Client: The target is the molecular chaperone GroEL from an unclassified Roseovarius, possibly just one domain of it: MSNALNGFFDAWSETDPAGQLILIAKAVAKNARYADPRTDGVEGVEDIAAYVAQFAQMAPGATAEVIASETRDGVTRATVRFAMPGGMEQLGQYFAETDAAGLLTRIVGFKGTGGE

The starting nanobody, numbered sequentially along its chain, is: QVQLQESGGGLVQAGGSLRLSCAASGTISSDNVMGWYRQAPGKERELVASITSSGFAAYADSVKGRFTISRDNAKNTVYLQMNSLKPEDTAVYYCAVAELGKLNSGDYFDYWGQGTQVTVSS

Here is the predicted structure of the unmutated complex.
């Protein structure tokens, strides 16, 4: 599972906005909604791509990788590792849903792994 | 199943302009992203611009403000208007198409063309 979710986080590792746009557009549905601790919600391909571009500017060279995932009844729980130049890493817990075509419709992120 | 044909490349003086075109033939989904790569000798391929079927465009920093991507959905054609050209823009330019909802390994795009040479003289 999670080719769309893997592709979504590949955009967070991409430095060029043109690449960020294609990766987001391939991963999310037209009206997808994204939220994490830094935003209450961003909707749609354009706004999500802009949000990812903002992250890339604030953390140049950072990467994001899905290191574990599990899907149940159409909901995926994923652990994502964010790695910064200089060696700092952070983990996030993400919950994602997909449509029938396999595109992400909702992604909600939390800091940490949930028991800390 | 999708064929891409670039045109409009050539030799131009620094500061000049060129317009590249790329027509897609064959069966292509209406939801797609078209884009332009370039590759200079000894350099890695660079995705310079991409555009959704709704017209939303994004650019690499190296070309922002100088290049404009556009498309004509009725003709399945993508364009790259290149202004204020510099010798550093010299490269083979490739167009590419990604169909949304298709997942693949490797490249962002599913199809790409043969390329057209752009040479910018000082």
């Amino acid at each position: 599972m999670s080719n769309a979710l893997n592709g979504f986080f590949d955009a967070w590792s991409e430095t060029d906005p043109a690449g960020q746009l294609i990766l987001i557009a391939k991963a999310v549905a037209k009206n997808a909604r994204y939220a994490d601790p830094r935003t209450d919600g961003v909707e749609g391909v354009e706004d999500i791509a802009a949000y990812v571009a903002q992250f890339a500017q604030m953390a140049p060279g950072a990467t994001a990788e899905v290191i574990a995932s599990e899907t149940r009844d159409g909901v995926t729980r994923a652990t994502v590792r964010f790695a910064m130049p200089g060696g700092m890493e952070q983990l996030g817990q993400y919950f994602a849903e997909t449509d029938a075509a396999g595109l992400l419709t909702r992604i909600v992120g939390f800091k940490g792994t949930g028991g800390e | 199943q999708v064929q891409l044909q670039e045109s409009g490349g050539g030799l131009v003086q620094a500061g000049g302009s060129l317009r590249l075109s790329c027509a897609a033939s064959g069966t292509i989904s209406s939801d797609n992203v078209m884009g332009w790569y370039r590759q200079a000798p000894g350099k890695e391929r660079e995705l310079v611009a991409s555009i959704t079927s709704s017209g939303f465009a994004a650019y690499a920093d190296s070309v922002k403000g100088r290049f404009t991507i556009s498309r004509d959905n009725a003709k399945n054609t993508v364009y790259l208007q290149m202004n204020s050209l510099k010798p550093e823009d010299t490269a083979v330019y490739y167009c590419a198409v990604a169909e949304l909802g298709k997942l693949n390994s490797g490249d962002y795009f599913d199809y790409w063309g043969q390329g057209t040479q752009v040479t910018v003289s000082s």

Consultant: All structures and binding outcomes here are computational predictions, and none is an experimental measurement.

Client: The first design changes S to F at position 54 in CDR2, where the serine only grazes the target's E46. How does it fare?

Consultant: It ranks lower than the starting sequence, which remains our baseline. No reliable binding pose emerges, so the reason is an inference: a large hydrophobic ring may sit poorly beside that acidic side chain.

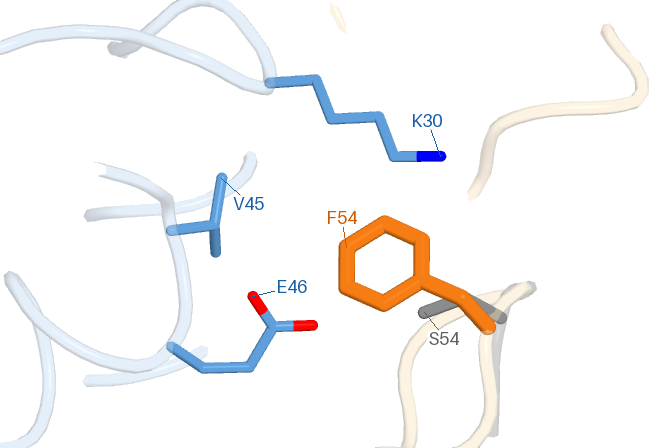
S to F at position 54 near target K30, V45 and E46, with the old side chain gray, the new one orange and target residues blue. In every panel, a dashed line is a polar contact in that particular model; the text goes by what most predictions agree on, which may be fewer bonds.

Client: What about S to K at position 50 with F to M at position 109? S50 hydrogen-bonds to the backbone of target A18, and F109 in CDR3 rests against target I22.

Consultant: That pair ranks far lower, with no dependable pose. A long, charged lysine may not fit where serine does, and methionine may cover I22 less well, but the two effects can't be separated.

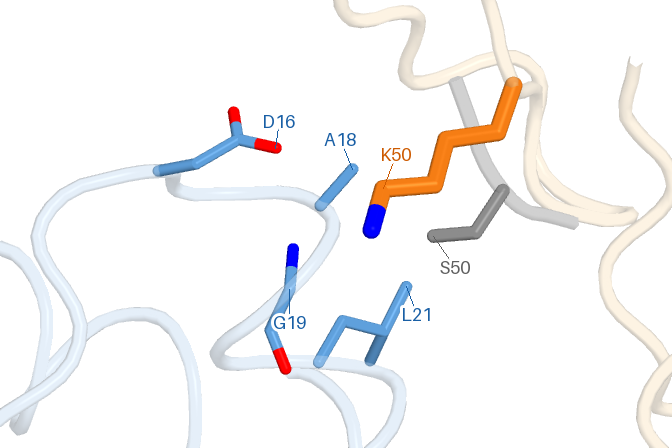
S to K at position 50, with target D16, A18, G19 and L21.

Client: G101 in CDR3 lies at the fringe of target A101 and L103. What happens with G to I at position 101?

Consultant: The design drops far below the baseline and can't be placed with confidence. Such light contact doesn't explain that. Perhaps the loop needs glycine's backbone freedom, or has no room for a branched side chain.

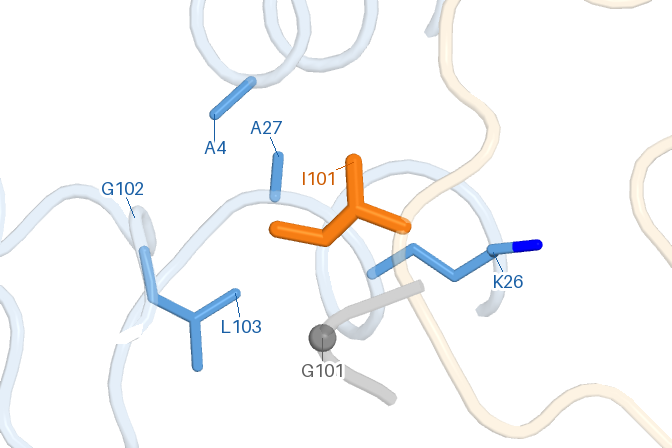
G to I at position 101, with target A4, K26, A27, G102 and L103.

Client: Take A to V at position 58 and L to I at position 103. The binder's A58 touches target P17 and L21, and its L103 touches target N3 and A4.

Consultant: The ranking is about level, so neither is kept. V58 touches only P17, and I103 moves to target G102. Binder Y37 gains a hydrogen bond to target D16, while S50 loses its bond to A18 and T52 loses L21. The gains and losses may cancel.

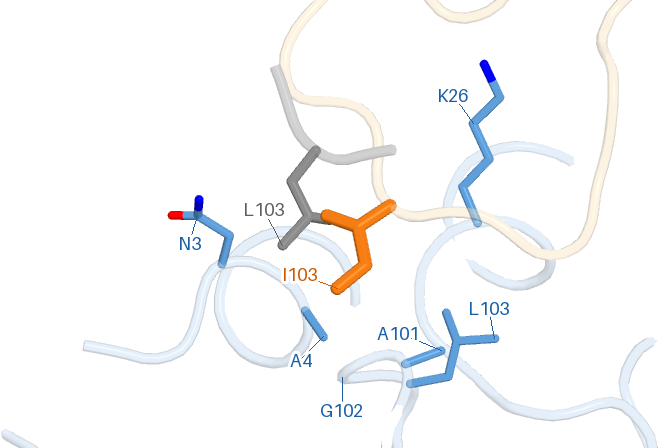
L to I at position 103, with target N3, A4, A101, G102 and L103.

Client: And V to K at position 33? That CDR1 valine sits against target I22.

Consultant: It ranks far lower, and no trustworthy complex is predicted. Lysine probably brings a charge onto a hydrophobic stretch of helix, where shedding its surrounding water would be costly.

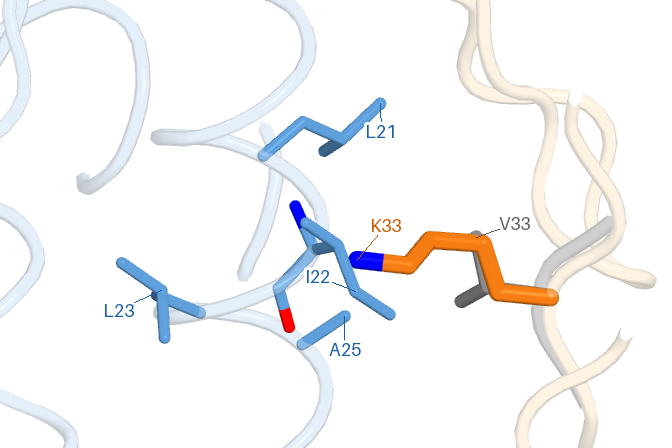
V to K at position 33, with target L21, I22, L23 and A25.

Client: Suppose we combine G to M at position 101 with Y to L at position 108. G101 has only its fringe contacts. Y108 hydrogen-bonds to target E14, lies across G19, I22 and L23, and bonds to K26 through its backbone.

Consultant: Together they rank far lower, leaving the pose uncertain. Replacing G101 alone is already damaging with isoleucine, so methionine could account for this. We can't conclude that position 108 needs tyrosine.

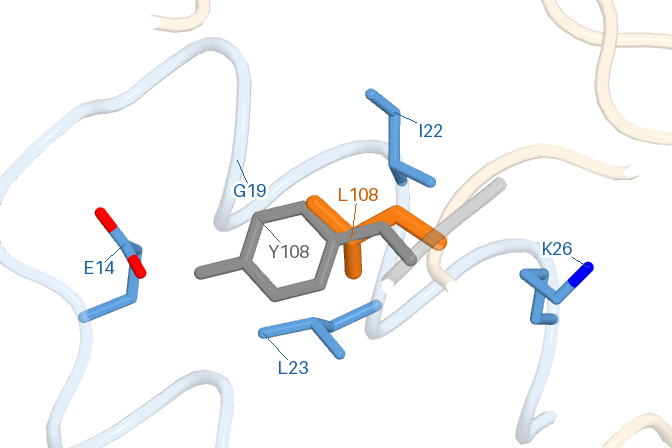
Y to L at position 108, with target E14, G19, I22, L23 and K26.

Client: How about S to L at position 50 on its own, replacing the hydroxyl that bonds to target A18?

Consultant: This one ranks lower and has no convincing pose. Leucine is both larger than serine and unable to make that bond, so either crowding or the missing hydroxyl could be responsible.

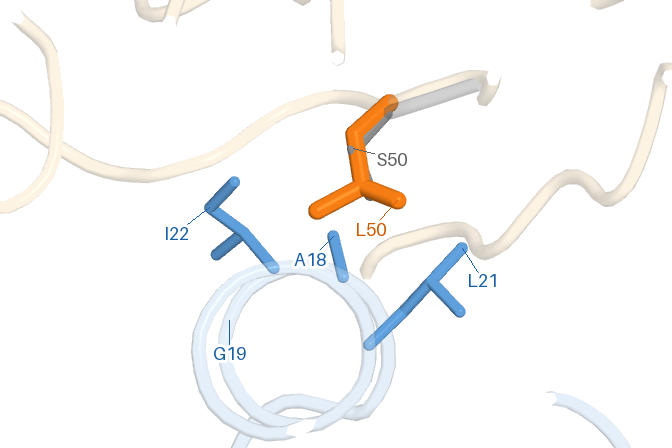
S to L at position 50, with target A18, G19, L21 and I22.

Client: Another design has F to V at position 56 and Y to I at position 108. F56 in CDR2 leans on target L21 and E46, and Y108 spans the target from E14 to K26.

Consultant: It comes out lower, again without a reliable placement. Both substitutions replace a ring with a smaller side chain, which may leave hydrophobic surface uncovered, but neither can be blamed individually.

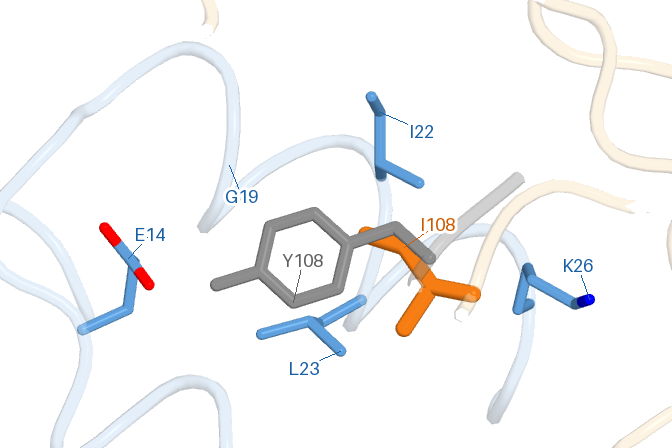
Y to I at position 108, with target E14, G19, I22, L23 and K26.

Client: What does L to V at position 103 do? The leucine contacts target N3 and A4.

Consultant: It ranks higher and becomes the baseline. The valine keeps A4 and adds the target's G102 and L103, so a shorter side chain may nestle more closely against that strand. The gain comes even though binder D61 now approaches the like-charged target D16.

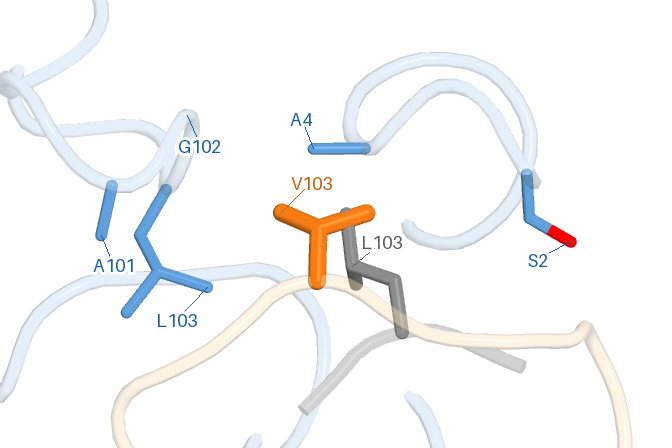
L to V at position 103, with target A4, A101, G102 and L103.

Client: With V103 in place, consider S to W at position 50. The serine bonds to target A18 and also touches I22.

Consultant: Tryptophan ranks far lower, with no credible pose. Taken with leucine and the lysine-containing pair, this suggests there is little room between position 50 and the target helix.

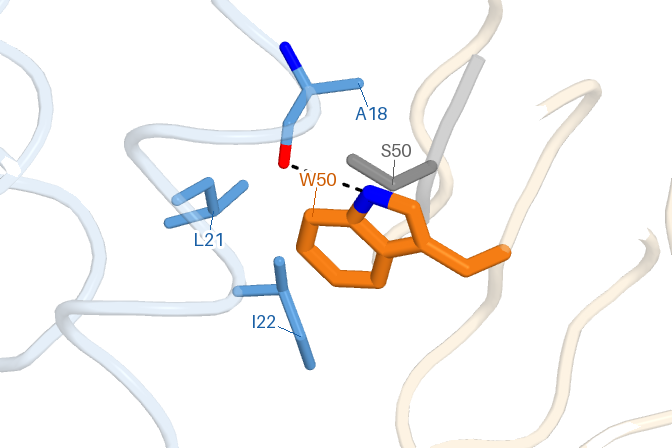
S to W at position 50, with target A18, L21 and I22.

Client: And T to Y at position 52 in CDR2, where threonine touches target L21?

Consultant: That design ranks higher, so Y52 joins V103 in the baseline. The ring keeps L21 and reaches A25 and V45, probably bridging hydrophobic surface on two target helices. The backbones of binder G101 and K102 gain hydrogen bonds with target K26, and D61 no longer sits near D16. These changes may also help, although L100 loses K26 and V103 loses G102.

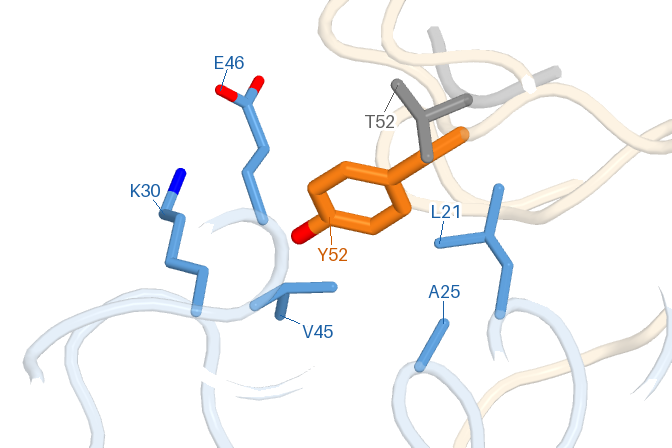
T to Y at position 52, with target L21, A25, V45 and E46.

Client: What of S to T at position 54 plus A to Y at position 57? In this baseline S54 hydrogen-bonds to target E46, and A57 just brushes target L21.

Consultant: The pair ranks lower. T54 keeps the bond, and Y57 still hardly reaches L21. Elsewhere, binder D31 trades its salt bridge with target K30 for a simple contact, V33 loses I22, and Y52 shifts from A25 toward E46. That rearrangement may be the cost, though which substitution drives it is unclear.

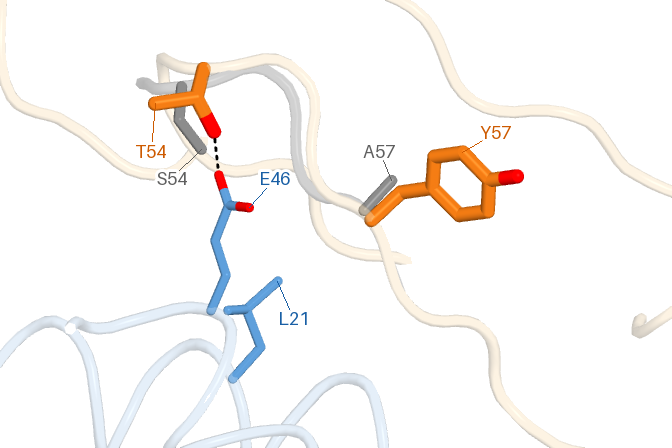
S to T at position 54 and A to Y at position 57, with target L21 and E46.

Client: Binder Y59 skims target D16, P17 and A18. How does Y to N at position 59 compare?

Consultant: The ranking is essentially unchanged, and the baseline stays. Asparagine skims the same residues, and V103 picks up target A4. The ring at this edge of the interface seems to contribute little.

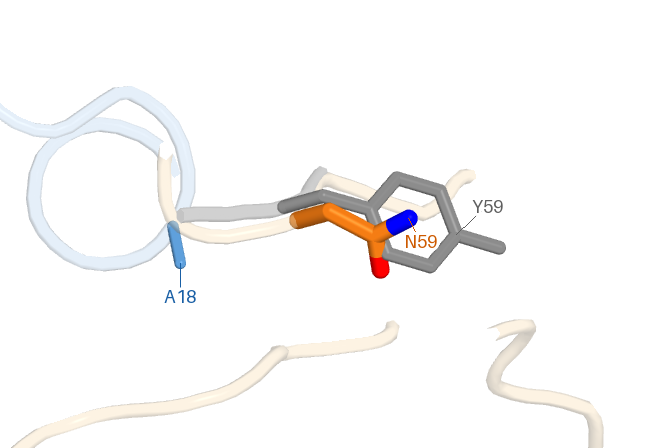
Y to N at position 59, with target A18.

Client: What about F to Y at position 56, the ring lying against target L21 and E46?

Consultant: It ranks about the same and isn't adopted. Tyrosine holds both contacts, and its added hydroxyl finds no predicted hydrogen-bond partner on the target.

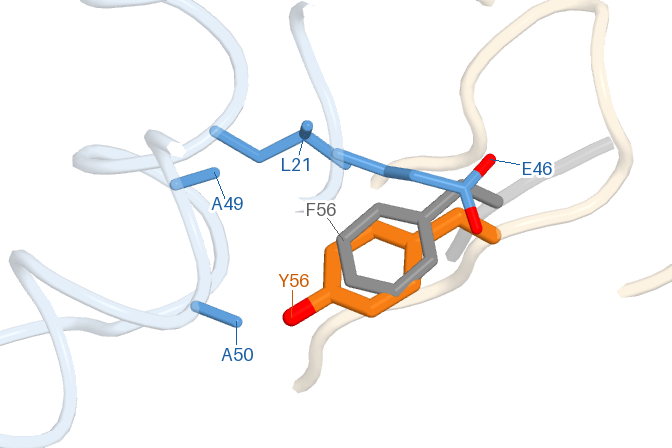
F to Y at position 56, with target L21, E46, A49 and A50.

Client: Take S to A at position 50 with F to L at position 56. S50 bonds to target A18 and touches A18 and I22, while F56 covers L21 and E46.

Consultant: They finish roughly even with the baseline, which stands. A50 keeps I22 without the hydrogen bond, L56 keeps both contacts, and V33 loses I22. Unless the substitutions offset each other, small size matters more than the hydroxyl at 50, and position 56 can do without a ring.

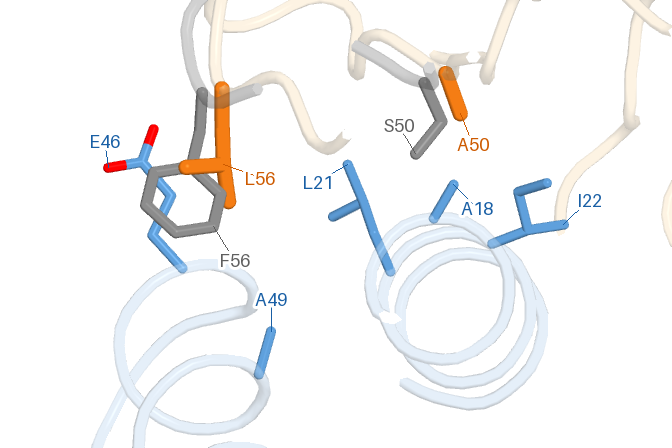
S to A at position 50 and F to L at position 56, with target A18, L21, I22 and E46.

Client: And Y to A at position 59, removing the ring that skirts target D16, P17 and A18?

Consultant: There is no real change in rank, so Y59 stays. Alanine remains marginally near P17 and A18, and binder A58 loses target L21. As with asparagine, the position appears permissive.

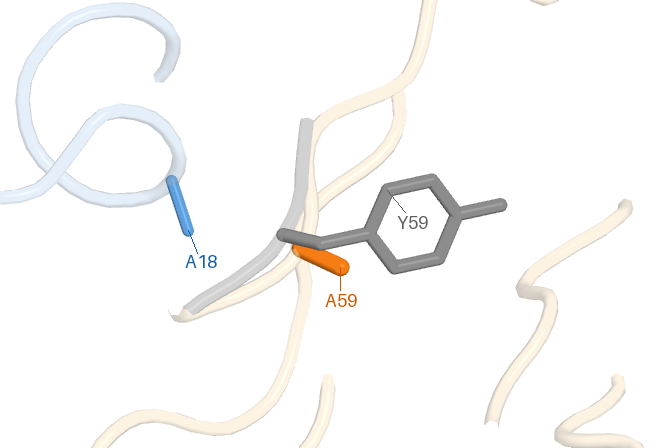
Y to A at position 59, with target A18.

Client: Consider V to I at position 33 with Y to T at position 108. V33 touches target I22. Y108 bonds to target E14, covers G19, I22 and L23, and has its backbone bond to K26.

Consultant: The combination ranks higher, and both enter the baseline. I33 reaches L21 as well as I22, while T108 keeps only the backbone bond to K26. Binder Y52 shifts from A25 to E46, L100 regains K26 and V103 regains G102, but A98 loses K26 and the salt bridge between D31 and K30 goes. Fuller hydrophobic contact at 33 is a plausible reason, though neither substitution is tested alone. The tyrosine's broad contacts are dispensable in this setting.

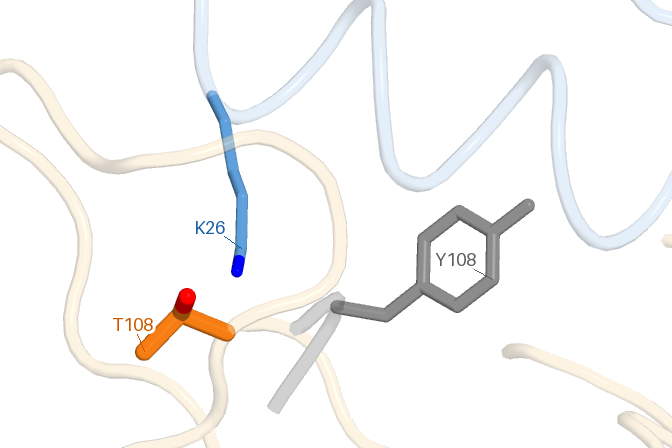
Y to T at position 108, with target K26.

Client: What happens with L to Q at position 100? That CDR3 leucine lies against target A25 and K26.

Consultant: It ranks lower, so leucine stays. Q100 hydrogen-bonds to the backbone of target A25 and V28 and touches target L103, but binder Y52 loses L21 and V103 loses G102. The new bonds may not repay the cost of taking a polar amide out of water and disturbing those contacts.

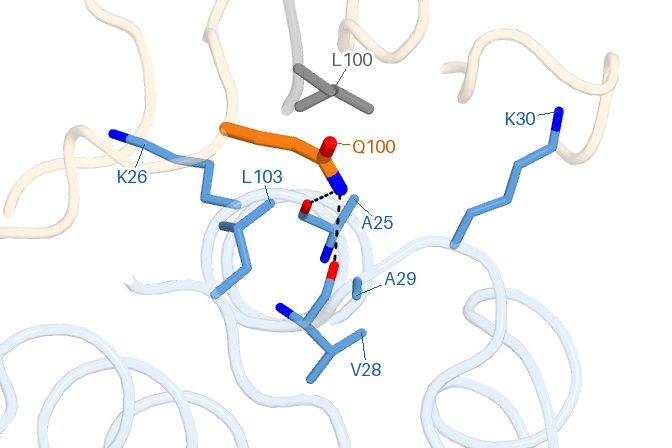
L to Q at position 100, with target A25, K26, V28 and L103.

Client: Which design is best overall?

Consultant: The one carrying I33, Y52, V103 and T108. It ranks far higher than the start, and its interface is predicted with confidence. Its sequence is: QVQLQESGGGLVQAGGSLRLSCAASGTISSDNIMGWYRQAPGKERELVASIYSSGFAAYADSVKGRFTISRDNAKNTVYLQMNSLKPEDTAVYYCAVAELGKVNSGDTFDYWGQGTQVTVSS

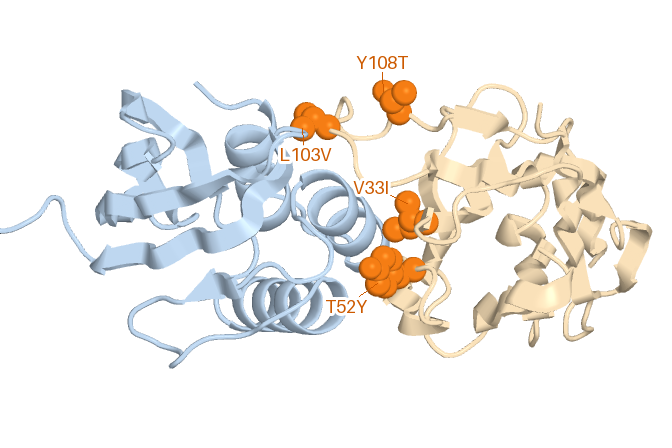
The final complex, with the target pale blue, the binder pale orange and side chains that differ from the start shown as orange spheres.

Client: So what does this target want from a binder?

Consultant: The predictions favor hydrophobic cover for the target helix bearing A18, L21, I22 and A25, supplied by binder I33, L47, A58, L100 and F109. They favor tyrosine at 52, reaching from target L21 to V45 and E46, and a sizeable, largely nonpolar side chain at 56, where phenylalanine, tyrosine and apparently leucine all serve. A compact valine suits 103, against the target's G102 and L103.

Position 50 does best small, as serine or probably alanine, and 101 as glycine. At 54, serine offers a hydrogen bond to target E46. Position 108 bonds to target K26 through its backbone and can be threonine, at least alongside I33, while 59 is tolerant. The substitutions to avoid, by these predictions, are bulk at 50 or 101, phenylalanine at 54, lysine at 33 and glutamine at 100.